Scientist: The target is glucokinase from Micrococcales: MPASDQTTRDPGTATALGVDVGGTTIKVGRVRADGTLTDTRTVPTPRDPHHLADAIAAEVERSPAPTVGVVTPGITDEQSGIISFAANLGWRDVPMREILEQRLGRPVSLGHDVRAGALAESLWGAGSTDMLFVPLGTGIASALVLDGAVRGTGWAGEIGQVLVPDPDEQLPPSGPTRPSRPVRRAFEQISSASAIADRYARRTGSTDVSGGSAHVLERAAGSEHHPADPIAVEVVRTAVETLADVLAQAAGLLGPVPIVLGGGLAHAGEDLLGPLQAGLEERLPAELRPSVRGQRSAPGPVASAPAGSRSTWGAADDPYCHTEPRRGRHLRGAAPEPR

The starting design is a 94-residue minibinder: DDDDDDDDDDDEEKDKQLFHVLAILLYAVNSAPEEVKKLFFESLKQVLASAAKKRLKKTKSKKRKKKLKKLLKAIKEGADFAKIFRLAKEAFFG

The predicted pose of the binder on its target:
């Protein structure tokens, strides 16, 4: 008998429940012993952690499952179970695992969405047992896999928050002992998909930002219909150079661990990978040069799908990320300071 | 071009969803007690074999069928998880 008939009518024998909490929506799916994923649901994310726990408890109570795994955005310390910061959700120092365990009356496994995405990419995507996963979307984050195990917790991997020289802006001199120097901004404000689109729009006064970073890359390359746009060329060049600077430092610290780029910008293919590889070759001796490739697994659990997208579990089609509000940057641990 | 079957595209999307949830669970269970880890890992072989058998019945891709049969054989022969994961990667996403 085909197992599909029985599994569609019998929700009670789930092996595990997976919960992917995004800034906008929660994705829930139930793995059964027969190799099926059932009861997939996408519901709005409650902002209050206790209401989130109620929503998750409702899913557990619909059908018992011996294992419940939850991944969240924000600065997640998997050991303590505390989410120290998630600006998009208004979370600060939330004892999320404790809240979930009290509501469910059972142990709950809690993880960070980017680190879980790195494991997926290592196991079934472009990565291997050693890799640095770098999603490039509305923001920039990273996760390290060594010997098949995800490394680090909490703030580890928040390279998008590192302050880098802004190629677009200088502070003027002030006072006789303060010379002009570059403004410093979070790395993700220079090199993310959203940053590329935003920087181009600001520099051109353009109102056409609907194509995101893909539009800027197309303008930089030129076509049979228009010449390369020198502003787009400069925005893309400086974004790639800054990315190469940061990744070269990572290679110096970690050794030449293979790099896998994820997120919407990674879909640019050789328009991104070629210049980036060249930039790394300029910055690193041969022995330290990592391989760089694009993500192959399902779109990661790094962020919820844009509004209007028909969501499949773990997949969000996004042509180089929109110029949406910068919730992802705030979620990825921007300090609560004025921007 | 070898993946020109529309049925394979729909099945591949379902496989991506399943394997995404499996990655969430595998990552989250890493901090669990050893007895919970053992239970999950023993179940994982069954889940992979069942998913592979279902995909094998539905796929029209000759390359995919060969990879799925290789995975099923390795699971039956008791291969270690490193080999099983590599073969699953090739069978479902190669």
């Amino acid at each position: 008998m085909p197992a599909s008939d029985q599994t569609t009518r019998d929700p009670g024998t789930a092996t595990a429940l997976g919960v992917d909490v995004g800034g906008t929506t929660i994705k829930v799916g139930r793995v059964r012993a027969d190799g099926t994923l059932t009861d997939t649901r996408t519901v709005p994310t409650p902002r209050d952690p206790h209401h989130l726990a109620d929503a998750i408890a409702a899913e557990v109570e619909r059908s018992p499952a011996p294992t419940v795994g939850v991944v969240t955005p924000g600065i997640t310390d998997e050991q303590s179970g505390i989410i120290s910061f998630a600006a998009n959700l208004g979370w600060r120092d939330v004892p999320m695992r404790e809240i979930l365990e009290q509501r469910l009356g059972r142990p709950v496994s809690l993880g960070h969405d980017v680190r879980a995405g790195a494991l997926a990419e290592s196991l079934w995507g472009a990565g291997s047992t050693d890799m640095l996963f770098v999603p490039l979307g509305t923001g920039i984050a990273s996760a390290l896999v060594l010997d098949g195990a995800v490394r680090g917790t909490g703030w580890a991997g928040e390279i998008g928050q590192v302050l880098v020289p802004d190629p677009d802006e200088q502070l003027p001199p002030s006072g006789p002992t303060r010379p002009s120097r570059p403004v410093r901004r979070a790395f993700e404000q220079i090199s993310s998909a959203s940053a590329i689109a935003d920087r181009y729009a600001r520099r051109t006064g353009s109102t056409d930002v609907s194509g995101g970073s893909a539009h800027v890359l197309e303008r930089a390359a030129g076509s049979e219909h228009h010449p390369a746009d020198p502003i787009a060329v400069e925005v893309v060049r400086t974004a790639v150079e800054t990315l190469a600077d940061v990744l070269a430092q990572a290679a110096g610290l970690l050794g030449p661990v293979p790099i896998v780029l994820g997120g919407g910008l990674a879909h640019a293919g050789e328009d991104l990978l070629g210049p980036l590889q060249a930039g790394l070759e300029e910055r690193l001796p041969a022995e330290l040069r990592p391989s760089v490739r694009g993500q192959r697994s399902a779109p990661g659990p790094v962020a919820s799908a844009p509004a209007g997208s028909r969501s499949t579990w773990g997949a969000a089609d996004d042509p180089y990320c929109h110029t949406e509000p910068r919730r992802g940057r705030h979620l990825r641990g921007a300090a609560p300071e004025p921007r | 071009d070898d993946d020109d079957d529309d049925d394979d595209d729909d099945d591949e999307e379902k496989d991506k969803q399943l394997f995404h949830v499996l990655a969430i669970l595998l990552y989250a269970v890493n901090s669990a007690p050893e007895e919970v880890k053992k239970l999950f890992f023993e179940s994982l072989k069954q889940v992979l074999a069942s998913a592979a058998k279902k995909r094998l019945k539905k796929t029209k891709s000759k390359k995919r069928k060969k990879k799925l049969k290789k995975l099923l054989k390795a699971i039956k022969e008791g291969a270690d998880f490193a080999k099983i994961f590599r073969l699953a990667k090739e069978a479902f996403f190669g």

Where does it sit?

Colleague: Its first helix lies across target strands bearing Ala16, Val31 and Val71, and the target helix running through Arg115 to Trp124. Its second helix reaches target Asp34, and its fourth meets Trp124. These structures and all effects on binding are computed, so treat them as plausible guesses rather than measurements.

Scientist: What do the binder mutations leucine 22 to tyrosine and leucine 25 to phenylalanine do?

Colleague: They are expected to hurt badly. The leucines rest on target Val31 and on Ala16, Gly18 and Gly69, respectively, while the mutant has no reliable placement. Crowding is possible, but neither ring can be singled out.

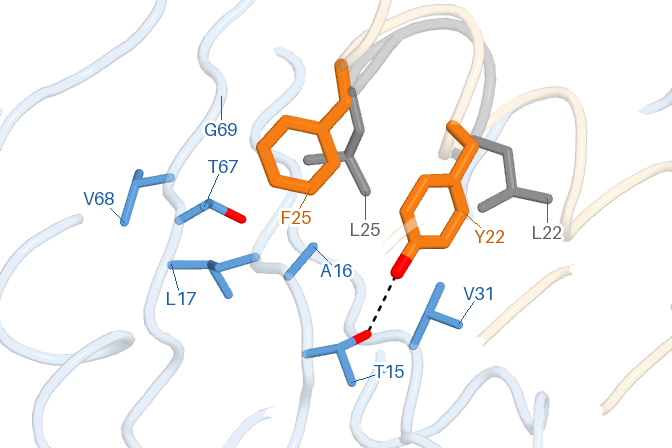
Leucine 22 to tyrosine and leucine 25 to phenylalanine near target Ala16, Val31 and Gly69, with old side chains gray, new ones orange and target residues blue. Dashes in these pictures mark polar contacts in a single prediction; the text counts only contacts that most of the models share.

Scientist: And aspartate 9 to glutamate with alanine 28 to glycine?

Colleague: Predicted binding is stronger, making this the parent sequence. Position 9 has no lasting contact either way. Ala28 leans on target Ser109, whereas glycine only grazes that strand. Losing the methyl may let the first helix settle closer, as binder Ile24 gains target Gly69, though the mutations aren't separated.

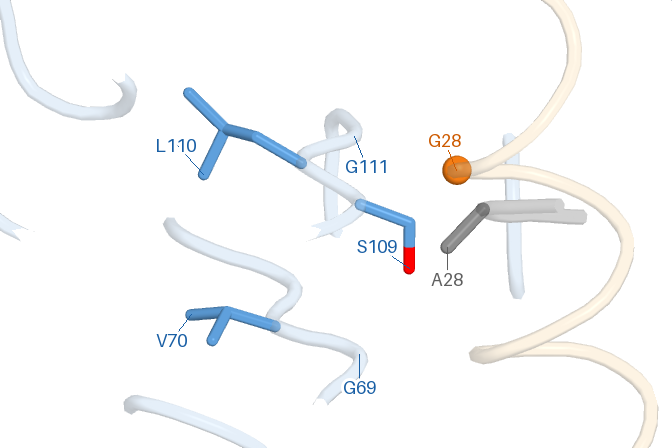
Alanine 28 to glycine beside target Ser109, Leu110 and Gly111.

Scientist: What about leucine 18 to methionine?

Colleague: That is predicted to destabilize the complex. Methionine keeps target Val31 but trades Leu37 for Gly35, and binder Val21 loses Leu37 too. Branched leucine probably fills this hydrophobic patch better.

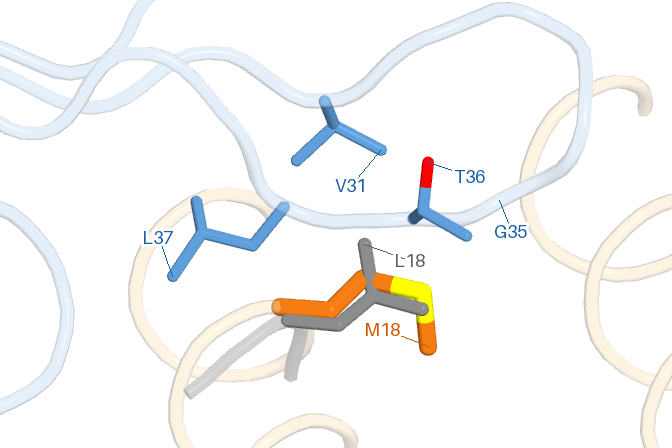
Leucine 18 to methionine near target Val31, Gly35 and Leu37.

Scientist: Phenylalanine 19 to tyrosine, plus lysine 89 to arginine?

Colleague: Predicted binding is far weaker. Both original residues lie against target Trp124, and Lys89 hydrogen-bonds to the target backbone at Gly125 and Gly127. The mutant finds no convincing pose, so contacts can't assign blame.

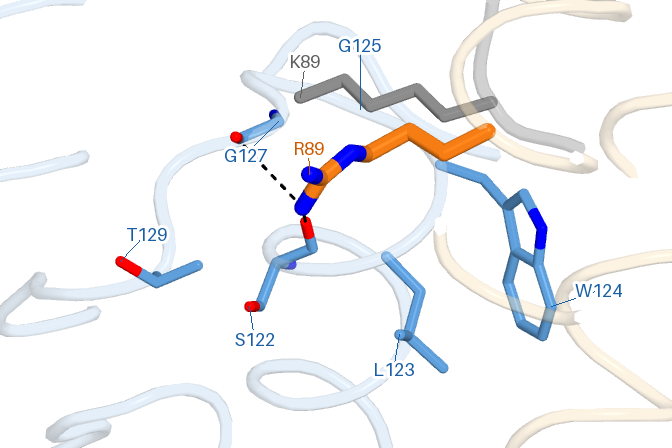
Lysine 89 to arginine near target Trp124, Gly125 and Gly127.

Scientist: How does histidine 20 to serine fare?

Colleague: It is expected to make little difference, and the parent sequence stays. Histidine only brushes target Asp20 and Ala120, and serine skims Ala298 and Pro299, so little seems at stake.

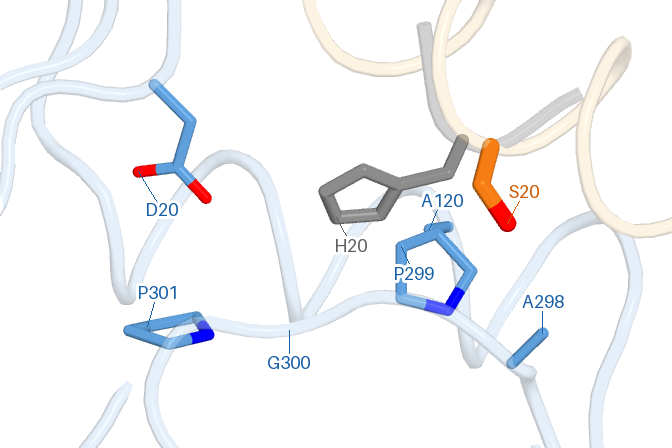
Histidine 20 to serine among target Asp20, Ala120, Ala298 and Pro299.

Scientist: In the second helix, serine 50 to arginine?

Colleague: It is expected to hurt. Serine hydrogen-bonds to the backbone of target Ala33 and touches Asp34. Arginine merely rests on Ala33, forming no salt bridge with the aspartate. This loop apparently suits a short hydrogen-bonding side chain.

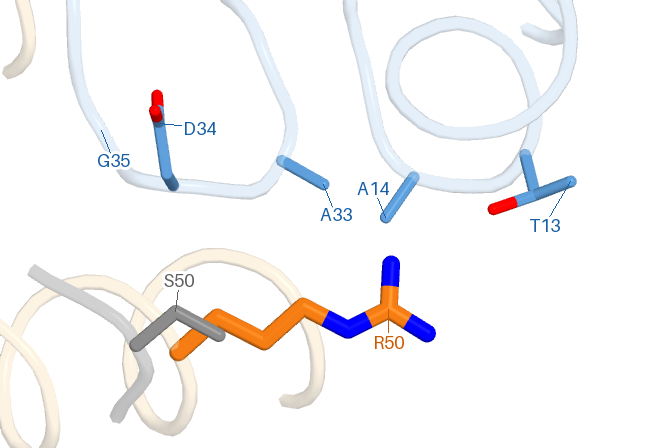
Serine 50 to arginine beside target Ala33 and Asp34.

Scientist: Take leucine 25 to tyrosine with serine 31 to alanine.

Colleague: The pair is predicted to stabilize the complex and becomes the parent sequence. Tyrosine keeps leucine's contact with target Ala16, hydrogen-bonds to Thr67, and makes a backbone hydrogen bond to Ser109. Ala31 gives up serine's bond to the backbone of target Glu78. The tyrosine plausibly outweighs that loss, though it isn't tested alone.

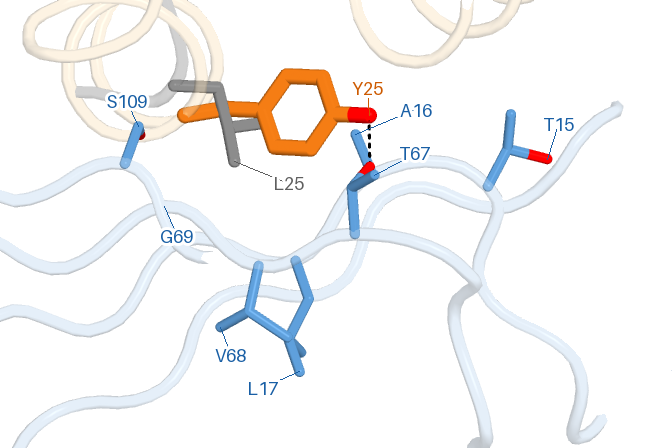
Leucine 25 to tyrosine near target Ala16, Thr67 and Ser109.

Scientist: Then isoleucine 24 to phenylalanine and tyrosine 25 to threonine?

Colleague: Predicted binding is much weaker, with no dependable pose. Ile24 sits on target Gly18 and Val71, where a ring may not fit, and threonine may be too short to replace tyrosine at Thr67. Either could be responsible.

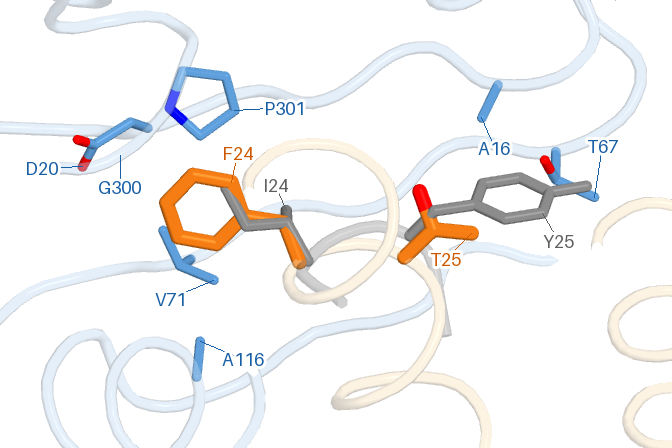
Isoleucine 24 to phenylalanine and tyrosine 25 to threonine near target Ala16, Thr67 and Val71.

Scientist: What happens with serine 43 to threonine?

Colleague: This mutation is expected to help, and it joins the parent sequence. Serine's hydrogen bond to the backbone of target Thr15 gives way to packing against that residue, suggesting the added methyl is worth more here.

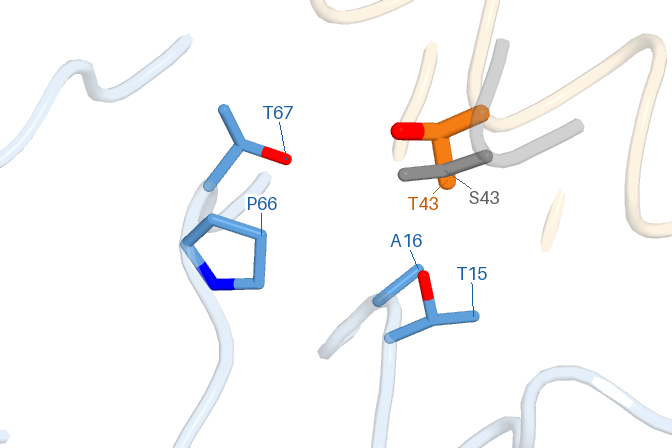
Serine 43 to threonine beside target Thr15.

Scientist: How about glutamate 12 to arginine, histidine 20 to serine and tyrosine 27 to valine together?

Colleague: Predicted binding is stronger, and all three carry forward. Position 12 stays out of steady contact. His20, which in this parent touches target Trp124 and the Pro299 loop and bonds to Gly300, becomes a loosely touching serine. Val27 retains target Gly111, Arg115 and Ala116 but lacks tyrosine's hydrogen bonds to Glu78 and Arg115. These losses don't explain the gain, though binder Phe19 and Phe85 pick up target Leu123 and Leu119, respectively.

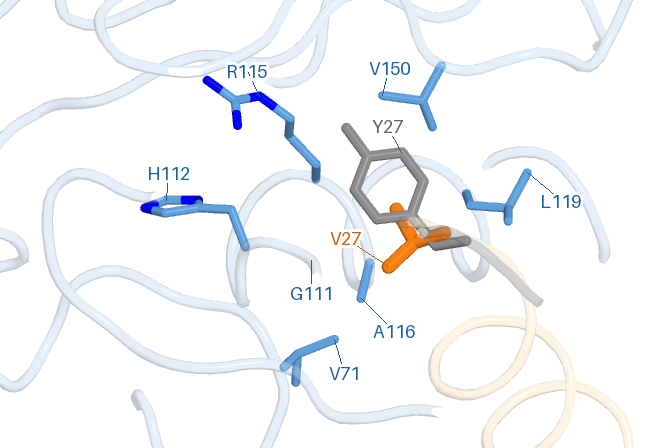
Tyrosine 27 to valine near target Gly111, Arg115 and Ala116.

Scientist: And phenylalanine 19 to tyrosine, leucine 26 to threonine and phenylalanine 40 to serine?

Colleague: They are predicted to destabilize the complex greatly. Position 19 shifts from target Leu123 to Trp124, and Thr26 meets Leu119 where leucine grazes Ser109. Phe40 covers target Thr67, Val68 and Ser109, which serine largely vacates. That lost packing is a likely cause, but Tyr19 also appears in an earlier poor mutant.

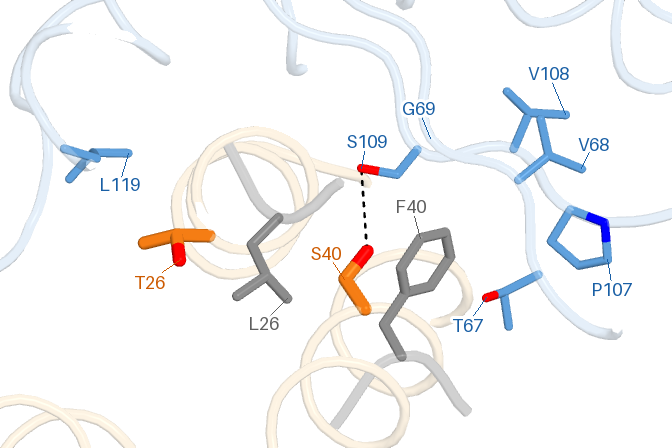
Phenylalanine 40 to serine and leucine 26 to threonine near target Thr67, Val68, Ser109 and Leu119.

Scientist: Glutamine 17 to leucine, alanine 31 to valine and glutamine 46 to asparagine?

Colleague: The combination is expected to hurt. Leu17 keeps target Leu37 and adds Val302, Val31 touches target Glu78 and Gln79 just as alanine does, and position 46 stays peripheral. Binder Lys54 loses its bond to the backbone of target Asp34, but the contacts offer no clear cause.

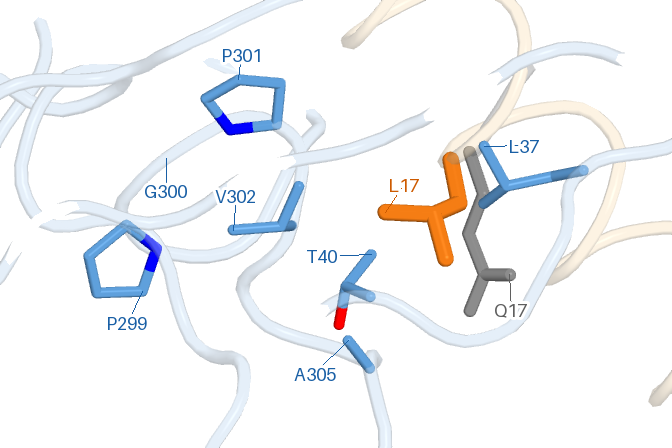
Glutamine 17 to leucine near target Leu37 and Val302.

Scientist: In the fourth helix, phenylalanine 85 to asparagine?

Colleague: Predicted binding is stronger, giving a new parent sequence. Phenylalanine contacts target Leu119, Leu123 and Gly148. Asparagine keeps Leu123 and hydrogen-bonds to Trp124, which binder Leu22 now also touches. A smaller polar residue seems to seat that tryptophan better.

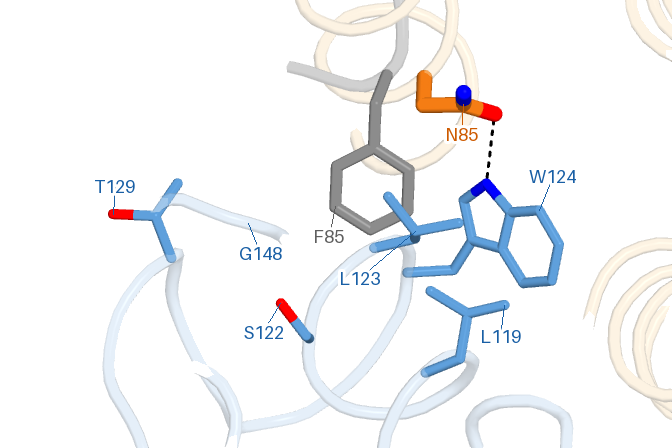
Phenylalanine 85 to asparagine near target Leu119, Leu123 and Trp124.

Scientist: What of valine 36 to isoleucine with lysine 89 to phenylalanine?

Colleague: This mutant is predicted to destabilize the complex. Either residue at 36 touches target Pro107. Phe89 keeps target Trp124 and reaches Ala126 and Gly127, but cannot make lysine's hydrogen bond to the Gly125 backbone. That may matter, although the mutation isn't isolated.

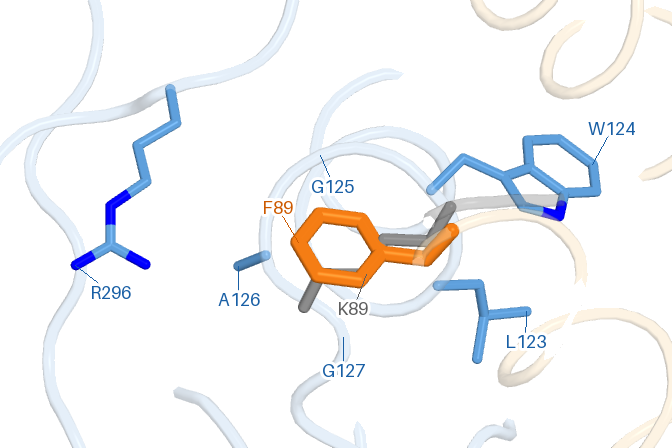
Lysine 89 to phenylalanine near target Trp124, Gly125 and Gly127.

Scientist: Which design comes out best?

Colleague: The parent sequence carrying Asn85, with far stronger predicted binding than the start and a confidently modelled interface: DDDDDDDDEDDREKDKQLFSVLAIYLVGVNAAPEEVKKLFFETLKQVLASAAKKRLKKTKSKKRKKKLKKLLKAIKEGADFAKINRLAKEAFFG

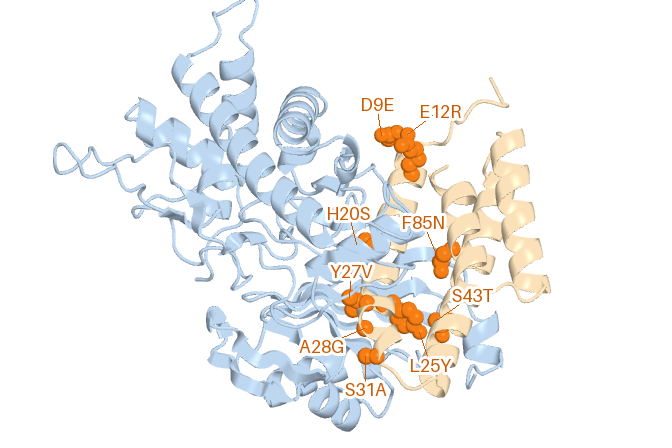
The final complex, with the target pale blue, the binder pale orange and side chains that differ from the start as orange spheres.

Scientist: So what does this target want from a binder?

Colleague: The predictions favor aliphatic Leu18, Val21 and Ile24 over the target's strands, Tyr25 bonding to target Thr67, and Phe40 and Thr43 packing nearby. They favor compact Val27 and Gly28 by the target's Ser109 to Ala116 stretch, and Ser50 at its Ala33 loop. Around target Trp124, they favor Phe19, Leu22 and Phe93 for packing, with Asn85 and Lys89 supplying hydrogen bonds.

They disfavor methionine at binder position 18 and arginine at 50. Rings at 22 or 24, tyrosine at 19, shrinking 25 or 40, and replacing Lys89 also look risky, though that evidence, like the support for Tyr25, Val27 and Gly28, comes only from combined mutations.